Nanobody substitutions against a YodL-like protein

The target was a YodL-like protein from Bacillaceae: MVRLWGKKMWMAKRVYEAVIFQTPRFGETKGYRQVCRITVTAADHREALSTLYRMFNVADLMPKNCQARFMGTGDIVLIDEGRKGQTYYRLCPDGWKPVERQRVC

The starting nanobody, numbered sequentially and not by an antibody scheme, was: QVQLVQSGGGLVQAGGSLRLSCAASVRGSSIQSMGWYRQAPGKQRELVADITSSGNTNYADSGKGRFTISRDNAKNTVYLQMNRLKPEDTAVYYCHALVFTSPFEGAWGQGTQVTVSS

Structure prediction before any mutation:
């Protein structure tokens, strides 16, 4: 819903299924393992990734049933939209970048 | 935009110590993490250590046990204490910040030479 003079925007939120991948040790570039599968409510992939980064960097927000370290550079997130597609993102020094699935294994 | 200004570095003999500093300006941006990379001649830039805004630290194996990253939140400044330096630590060290913008972006410091003589 958009108003002409006072800007109030409704960003439709969706439930995304996300899978977090991490290497066994920080700084490695191969040997990624799935460490968490979780849902996140967000308007788009950008917001989903930002929400996940915060969630995995605040101790009280970390899922208790996941064996993940705090999210950092090199980690990979799959946004799994089922029939709409699967998109892998790696946290690079320059931000989240799409990567090919084969780079996860 | 975030600008990163580094200080520290220089020439030191093996076994010695150096402390690197990196101060960040903050102009309407939110820093999510800061860290250090290094690049030796003929090699790719490699991650050394990082620290998040929540204080979580990570260390690459090359400096683990010898290097300590820390931060001063009030000054938006990160430090790398490097102890028991080895000639293999010789490199240009770059400060890095991951900044929450639309979307996440990286910022780099100007680099500082660290030279460890045998």
């Amino acid at each position: 819903m958009v108003r002409l003079w006072g800007k109030k925007m409704w960003m439709a939120k969706r439930v995304y299924e996300a899978v977090i991948f991490q290497t066994p040790r920080f700084g490695e570039t191969k040997g990624y393992r799935q460490v968490c599968r979780i849902t996140v409510t967000a308007a788009d992939h950008r917001e989903a990734l930002s929400t996940l980064y915060r969630m995995f960097n605040v101790a009280d927000l970390m899922p208790k049933n996941c064996q993940a370290r705090f999210m950092g550079t090199g980690d990979i997130v799959l946004i799994d939209e089922g029939r709409k597609g699967q998109t892998y993102y790696r946290l690079c020094p320059d931000g989240w970048k799409p990567v090919e699935r084969q780079r996860v294994c | 935009q975030v600008q990163l200004v580094q200080s520290g570095g220089g020439l030191v003999q093996a076994g010695g110590s150096l402390r690197l500093s990196c101060a960040a300006s903050v102009r309407g941006s939110s820093i999510q993490s800061m860290g250090w990379y290094r690049q030796a001649p003929g090699k790719q830039r490699e991650l050394v250590a990082d620290i998040t805004s929540s204080g979580n630290t990570n260390y690459a194996d090359s400096g683990k046990g010898r290097f300590t990253i820390s931060r001063d939140n009030a000054k938006n400044t990160v430090y790398l204490q490097m102890n028991r330096l080895k000639p293999e630590d010789t490199a240009v060290y770059y400060c890095h910040a991951l900044v929450f913008t639309s979307p996440f972006e990286g910022a780099w410091g100007q680099g500082t030479q660290v030279t460890v003589s045998s």

Nothing was tested at the bench; all structures and effects on binding were model predictions.

The first mutant changed Thr101 to Gly and Glu105 to Lys in the binder's CDR3, and was expected to hurt binding. Position 101 had no steady contact either way, and position 105 only grazed target Pro93 and Asp94. Nearby, however, binder Leu98 lost its packing against target Tyr53, as did binder Pro103 against target Arg46. Added flexibility or the reversed charge may have unsettled the loop.

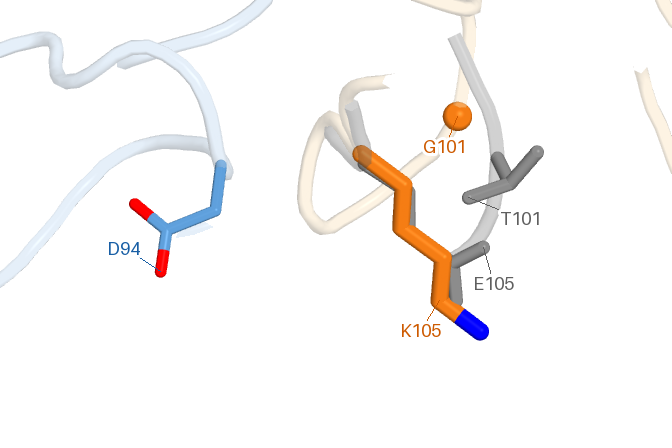
Glu105 to Lys and Thr101 to Gly with target Asp94, showing old side chains in gray, new ones in orange and target residues in blue. The close-ups each come from a single predicted structure, whose polar contacts are dashed; the text counts only contacts that most of the models share.

Changing the starting binder's Asn56 to Glu, Leu98 to Ile and Phe100 to Pro was expected to hurt badly. In CDR2, Asn56 had hydrogen-bonded to target Asn57 and rested against target Phe70. In CDR3, Leu98 had lain against target Tyr53 and Leu91, while Phe100 had brushed target Ser50. The mutant could not be placed reliably, so its contacts offered no explanation.

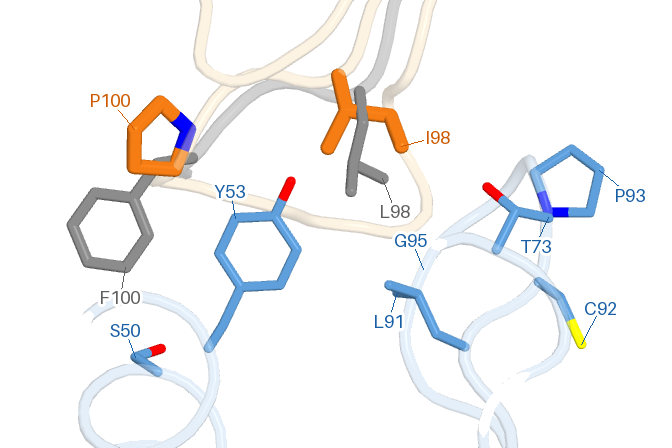
Leu98 to Ile and Phe100 to Pro, laid onto the earlier pose, with target residues including Ser50, Tyr53 and Leu91.

A CDR3 mutant combining Phe100 to Gln, Pro103 to Gln and Phe104 to Ser was predicted to hurt, leaving the starting design in place. Gln103 gained hydrogen bonds to target Trp96, but Ser104 could not reproduce the packing of Phe104 against target Tyr53 and Trp96. Binder His96 also lost its hydrogen bond to the backbone of target Pro93. The new polar contacts may have been a poor exchange for a buried aromatic ring.

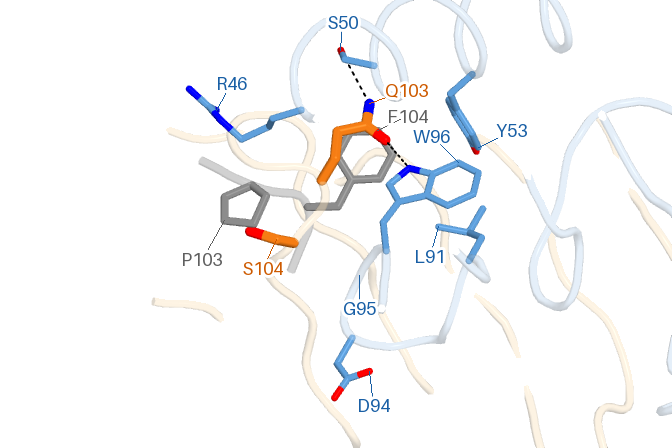
Phe104 to Ser and Pro103 to Gln, with target residues including Arg46, Tyr53 and Trp96.

Asn58 to His, alone in CDR2, was expected to help. The asparagine had packed only against target Phe26. Histidine kept that contact, reached target Phe70 and hydrogen-bonded to its backbone, although binder Asp50 loosened from Phe26. A flat ring with polar nitrogens plausibly suited a site offering both aromatic surfaces and a backbone partner. This became the best design so far.

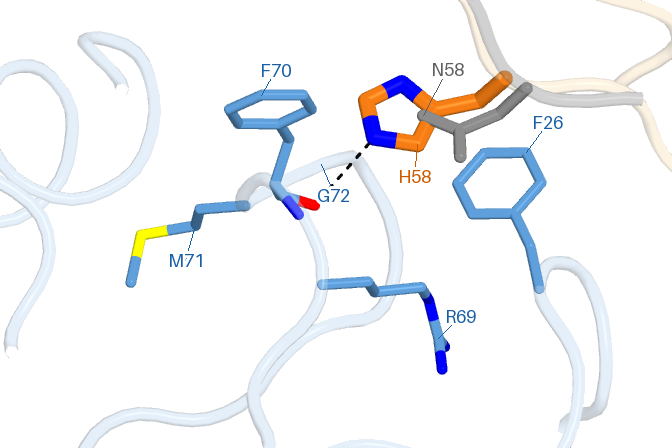
Asn58 to His, with target residues including Phe26 and Phe70.

On that background, the CDR2 substitutions Asp50 to Pro, Asn56 to Arg and Tyr59 to Trp were predicted to hurt and were dropped. The binder took a different pose, with Pro50 against target Phe26 and Gly27. Arg56 lacked the old contacts with target Asn57 and Phe70 and sat near target Arg25, where repulsion between positive charges may have added to the cost.

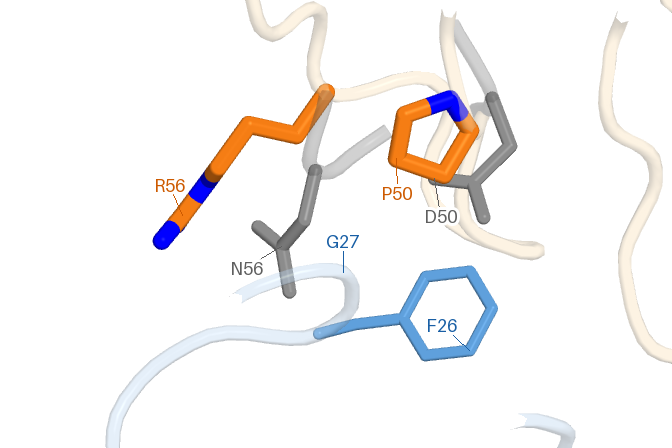
Asn56 to Arg and Asp50 to Pro, with the old binder laid onto the new pose beside target Phe26 and Gly27.

Pairing Asn56 to Leu in CDR2 with Gly106 to Leu in CDR3 was expected to hurt severely, and no dependable pose emerged. A leucine side chain cannot make asparagine's hydrogen bonds to target Asn57, and it may have been too bulky where glycine had skimmed target Pro93 and Asp94. Either substitution could have been responsible.

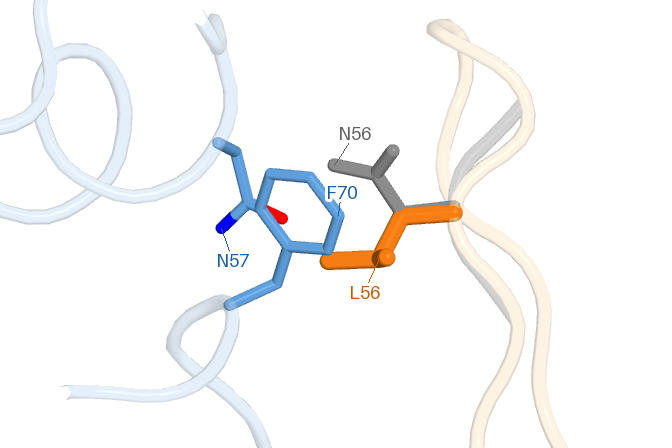
Asn56 to Leu, laid onto the earlier pose, with target Asn57 and Phe70.

With binder Asn56 changed to His, Pro103 to Glu and Glu105 to Ile, little difference was expected. His56 still lay against target Phe70 but lost the hydrogen bonds to target Asn57. Glu103 added a salt bridge to target Arg46, and position 105 remained peripheral. Gain and loss may have cancelled, and the best design so far was unchanged.

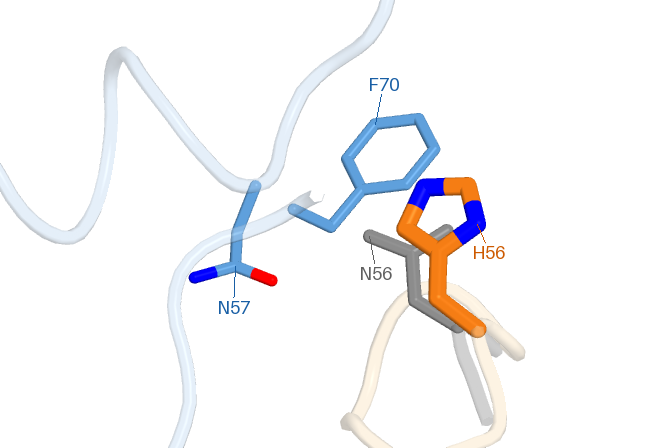
Asn56 to His, with target Asn57 and Phe70.

The next mutant carried Ser29 to Val in CDR1, Ser54 to Gly in CDR2 and Pro103 to Ser in CDR3. It was expected to help, and all three were carried forward. Position 29 had no lasting contact before or after, Gly54 gave up a hydrogen bond to the backbone of target Asn57, and Ser103 leaned on target Arg46 as proline had. These contacts did not explain the gain, and no single substitution could be credited.

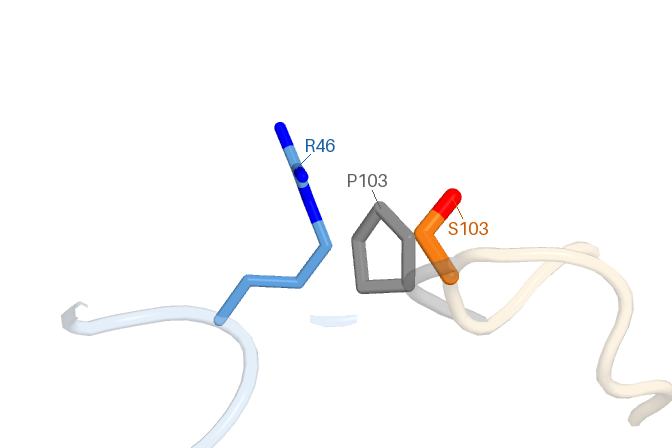
Pro103 to Ser, with target Arg46.

By itself, Phe100 to Pro in CDR3 was predicted to hurt greatly. In the best design so far, the phenylalanine rested against target Ser50; with proline, the binder had no reliable placement. Proline removes the aromatic ring and the backbone NH and restricts the backbone, so it may have distorted the loop. This could also have accounted for the earlier mutant that contained it.

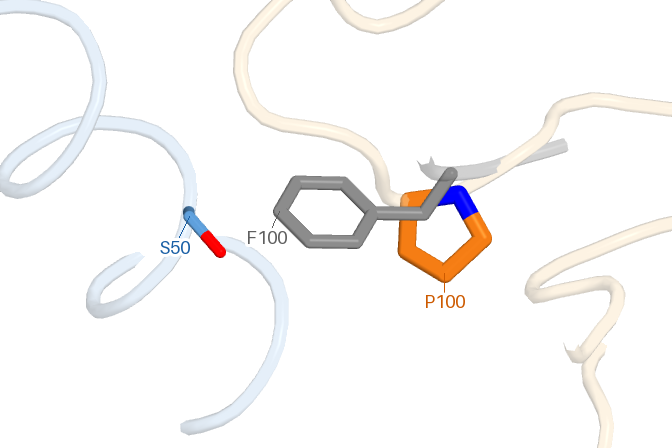
Phe100 to Pro, with target Ser50.

Gly106 to Met, another lone CDR3 substitution, was expected to hurt sharply and gave no trustworthy pose. Glycine had made only glancing contact with target Pro93 and Asp94, so its value probably lay in its small size or backbone freedom. That reading also fitted the earlier mutant with leucine here.

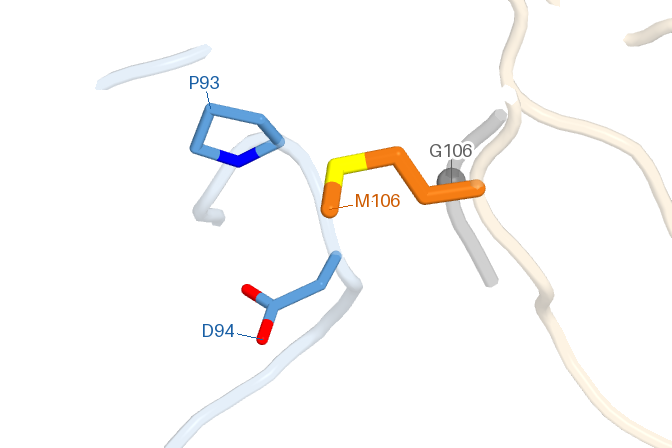
Gly106 to Met, laid onto the earlier pose, with target Pro93 and Asp94.

Together, Gln32 to Ile in CDR1 and Tyr59 to Met in CDR2 were expected to help, giving a new best design so far. The contact partners did not change: position 32 packed against target Tyr53, and position 59 grazed target Phe26. Nonpolar isoleucine may have matched the tyrosine ring better than glutamine did, although this mutant did not separate the two substitutions.

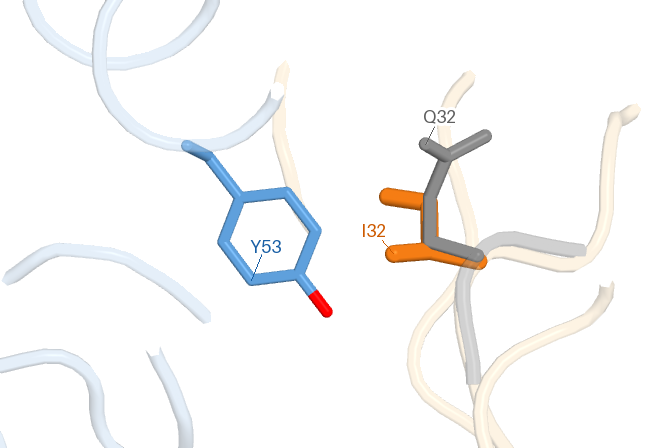
Gln32 to Ile, with target Tyr53.

Thr101 to Ser in CDR3 was expected neither to help nor to hurt, and was not kept. Neither residue held a steady contact with the target, so the lost methyl group apparently mattered little.

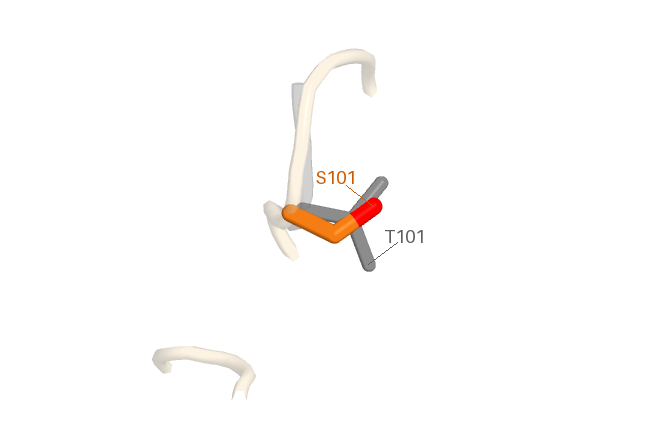
Thr101 to Ser, with no target residue close enough to be drawn.

Changing binder Ile32 to Gly, Ser103 to Val and Gly106 to Arg was predicted to hurt heavily. Packing against target Tyr53 and Arg46 was lost at positions 32 and 103, respectively. Arg106 hydrogen-bonded to the backbone of target Asp94, but the pose shifted. Despite some other new contacts, binder Leu47 came away from target Phe26 and Thr73, and binder Asn56 lost its bond to the backbone of target Asn57. A large side chain at 106 was again a possible cause, as was the loss of isoleucine.

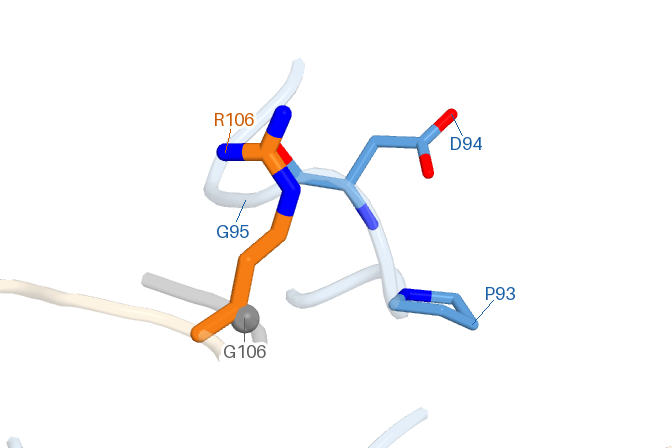
Gly106 to Arg, with the old binder laid onto the new pose beside target Pro93, Asp94 and Gly95.

For the binder substitutions Met59 to Tyr, Thr101 to Ser and Ser102 to Asp, no real change was expected, and none was retained. In CDR3, Asp102 replaced a backbone hydrogen bond to target Arg46 with a salt bridge, while the other two positions made little or no contact. The cost of stripping water from the charges may have offset their attraction.

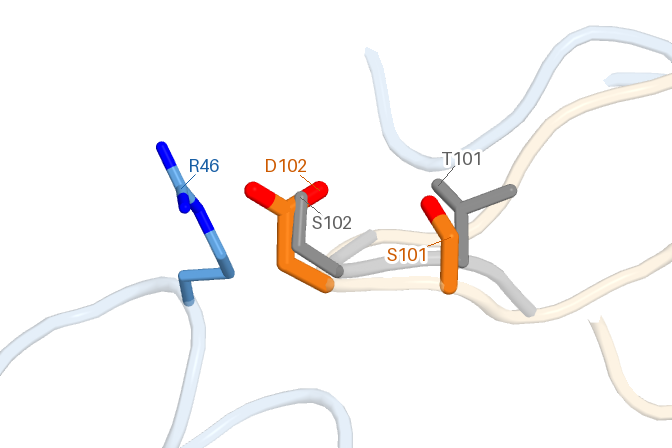
Ser102 to Asp and Thr101 to Ser, with target Arg46.

Combining Ser33 to Ala in CDR1 with Met59 to Tyr and Ser102 to Asp left predicted binding about level with the best design so far. Position 33 only brushed target Tyr53 either way, and Asp102 again paired with target Arg46. Binder Ser103 traded its packing against that arginine for a backbone hydrogen bond with target Trp96, without evident net benefit.

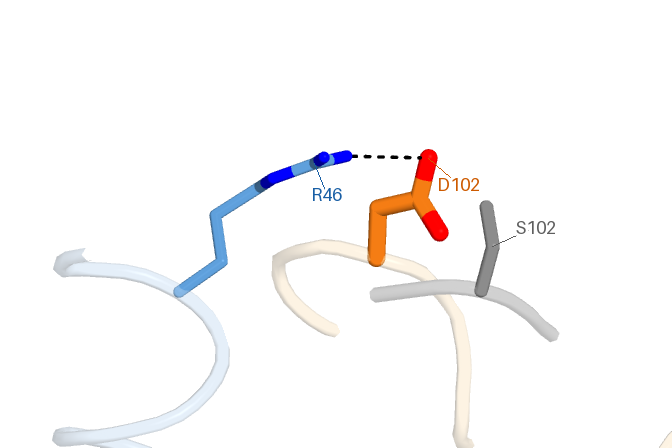
Ser102 to Asp, with target Arg46.

Met59 to Tyr in CDR2 with Val99 to Ile in CDR3 was expected to be neutral and was not adopted. Position 59 still skimmed target Phe26, and position 99 had no stable contact. Binder Ser102 switched from hydrogen bonding to packing with target Arg46, while binder Ser103 again left it for the backbone of target Trp96. Restoring Tyr59 had now made little difference in three combinations, which hinted that Ile32 lay behind the earlier gain.

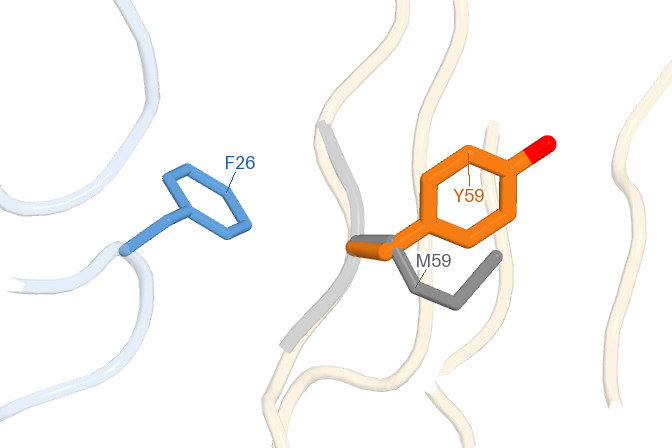
Met59 to Tyr, with target Phe26.

The best design overall carried Ser29 to Val, Gln32 to Ile, Ser54 to Gly, Asn58 to His, Tyr59 to Met and Pro103 to Ser. Together they were expected to help greatly relative to the start, and the interface was modelled with confidence.

Its sequence was: QVQLVQSGGGLVQAGGSLRLSCAASVRGVSIISMGWYRQAPGKQRELVADITSGGNTHMADSGKGRFTISRDNAKNTVYLQMNRLKPEDTAVYYCHALVFTSSFEGAWGQGTQVTVSS

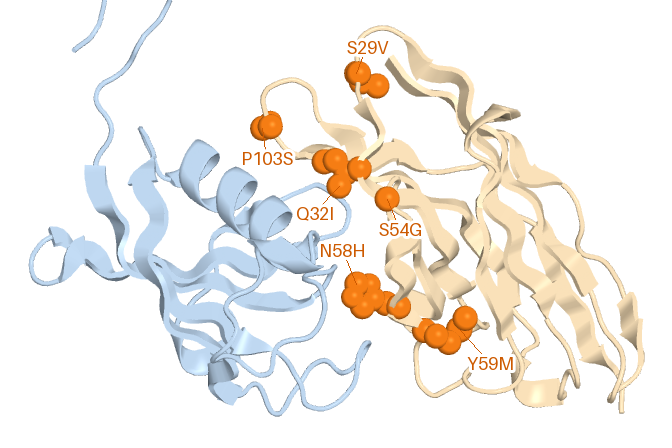
The final complex, with the target in pale blue, the binder in pale orange and the side chains that differ from the start as orange spheres.

The predictions favored a binder that covered the target's aromatic residues with rings and nonpolar side chains. Histidine at binder position 58, against target Phe26 and Phe70, was the only gain traced to a single substitution. Binder Ile32 and Phe104 covered target Tyr53, with Phe104 also reaching target Trp96, and binder Leu98 met target Leu91. Binder Tyr37, His96 and Trp108 gathered around target Pro93, Leu47 lay against target Phe26 and Thr73, and Asp61 paired with target Arg25, although these five positions were never varied. At binder position 56, asparagine supplied hydrogen bonds to target Asn57, and histidine was tolerated in one combination. Serines at 102 and 103 sufficed beside target Arg46, where mutants with added salt bridges brought no net gain.

The predictions most clearly disfavored proline at binder position 100 and a large side chain in place of Gly106. On weaker evidence from combined substitutions, they also argued against shrinking Ile32 or Phe104 and against glutamate, leucine or arginine at position 56.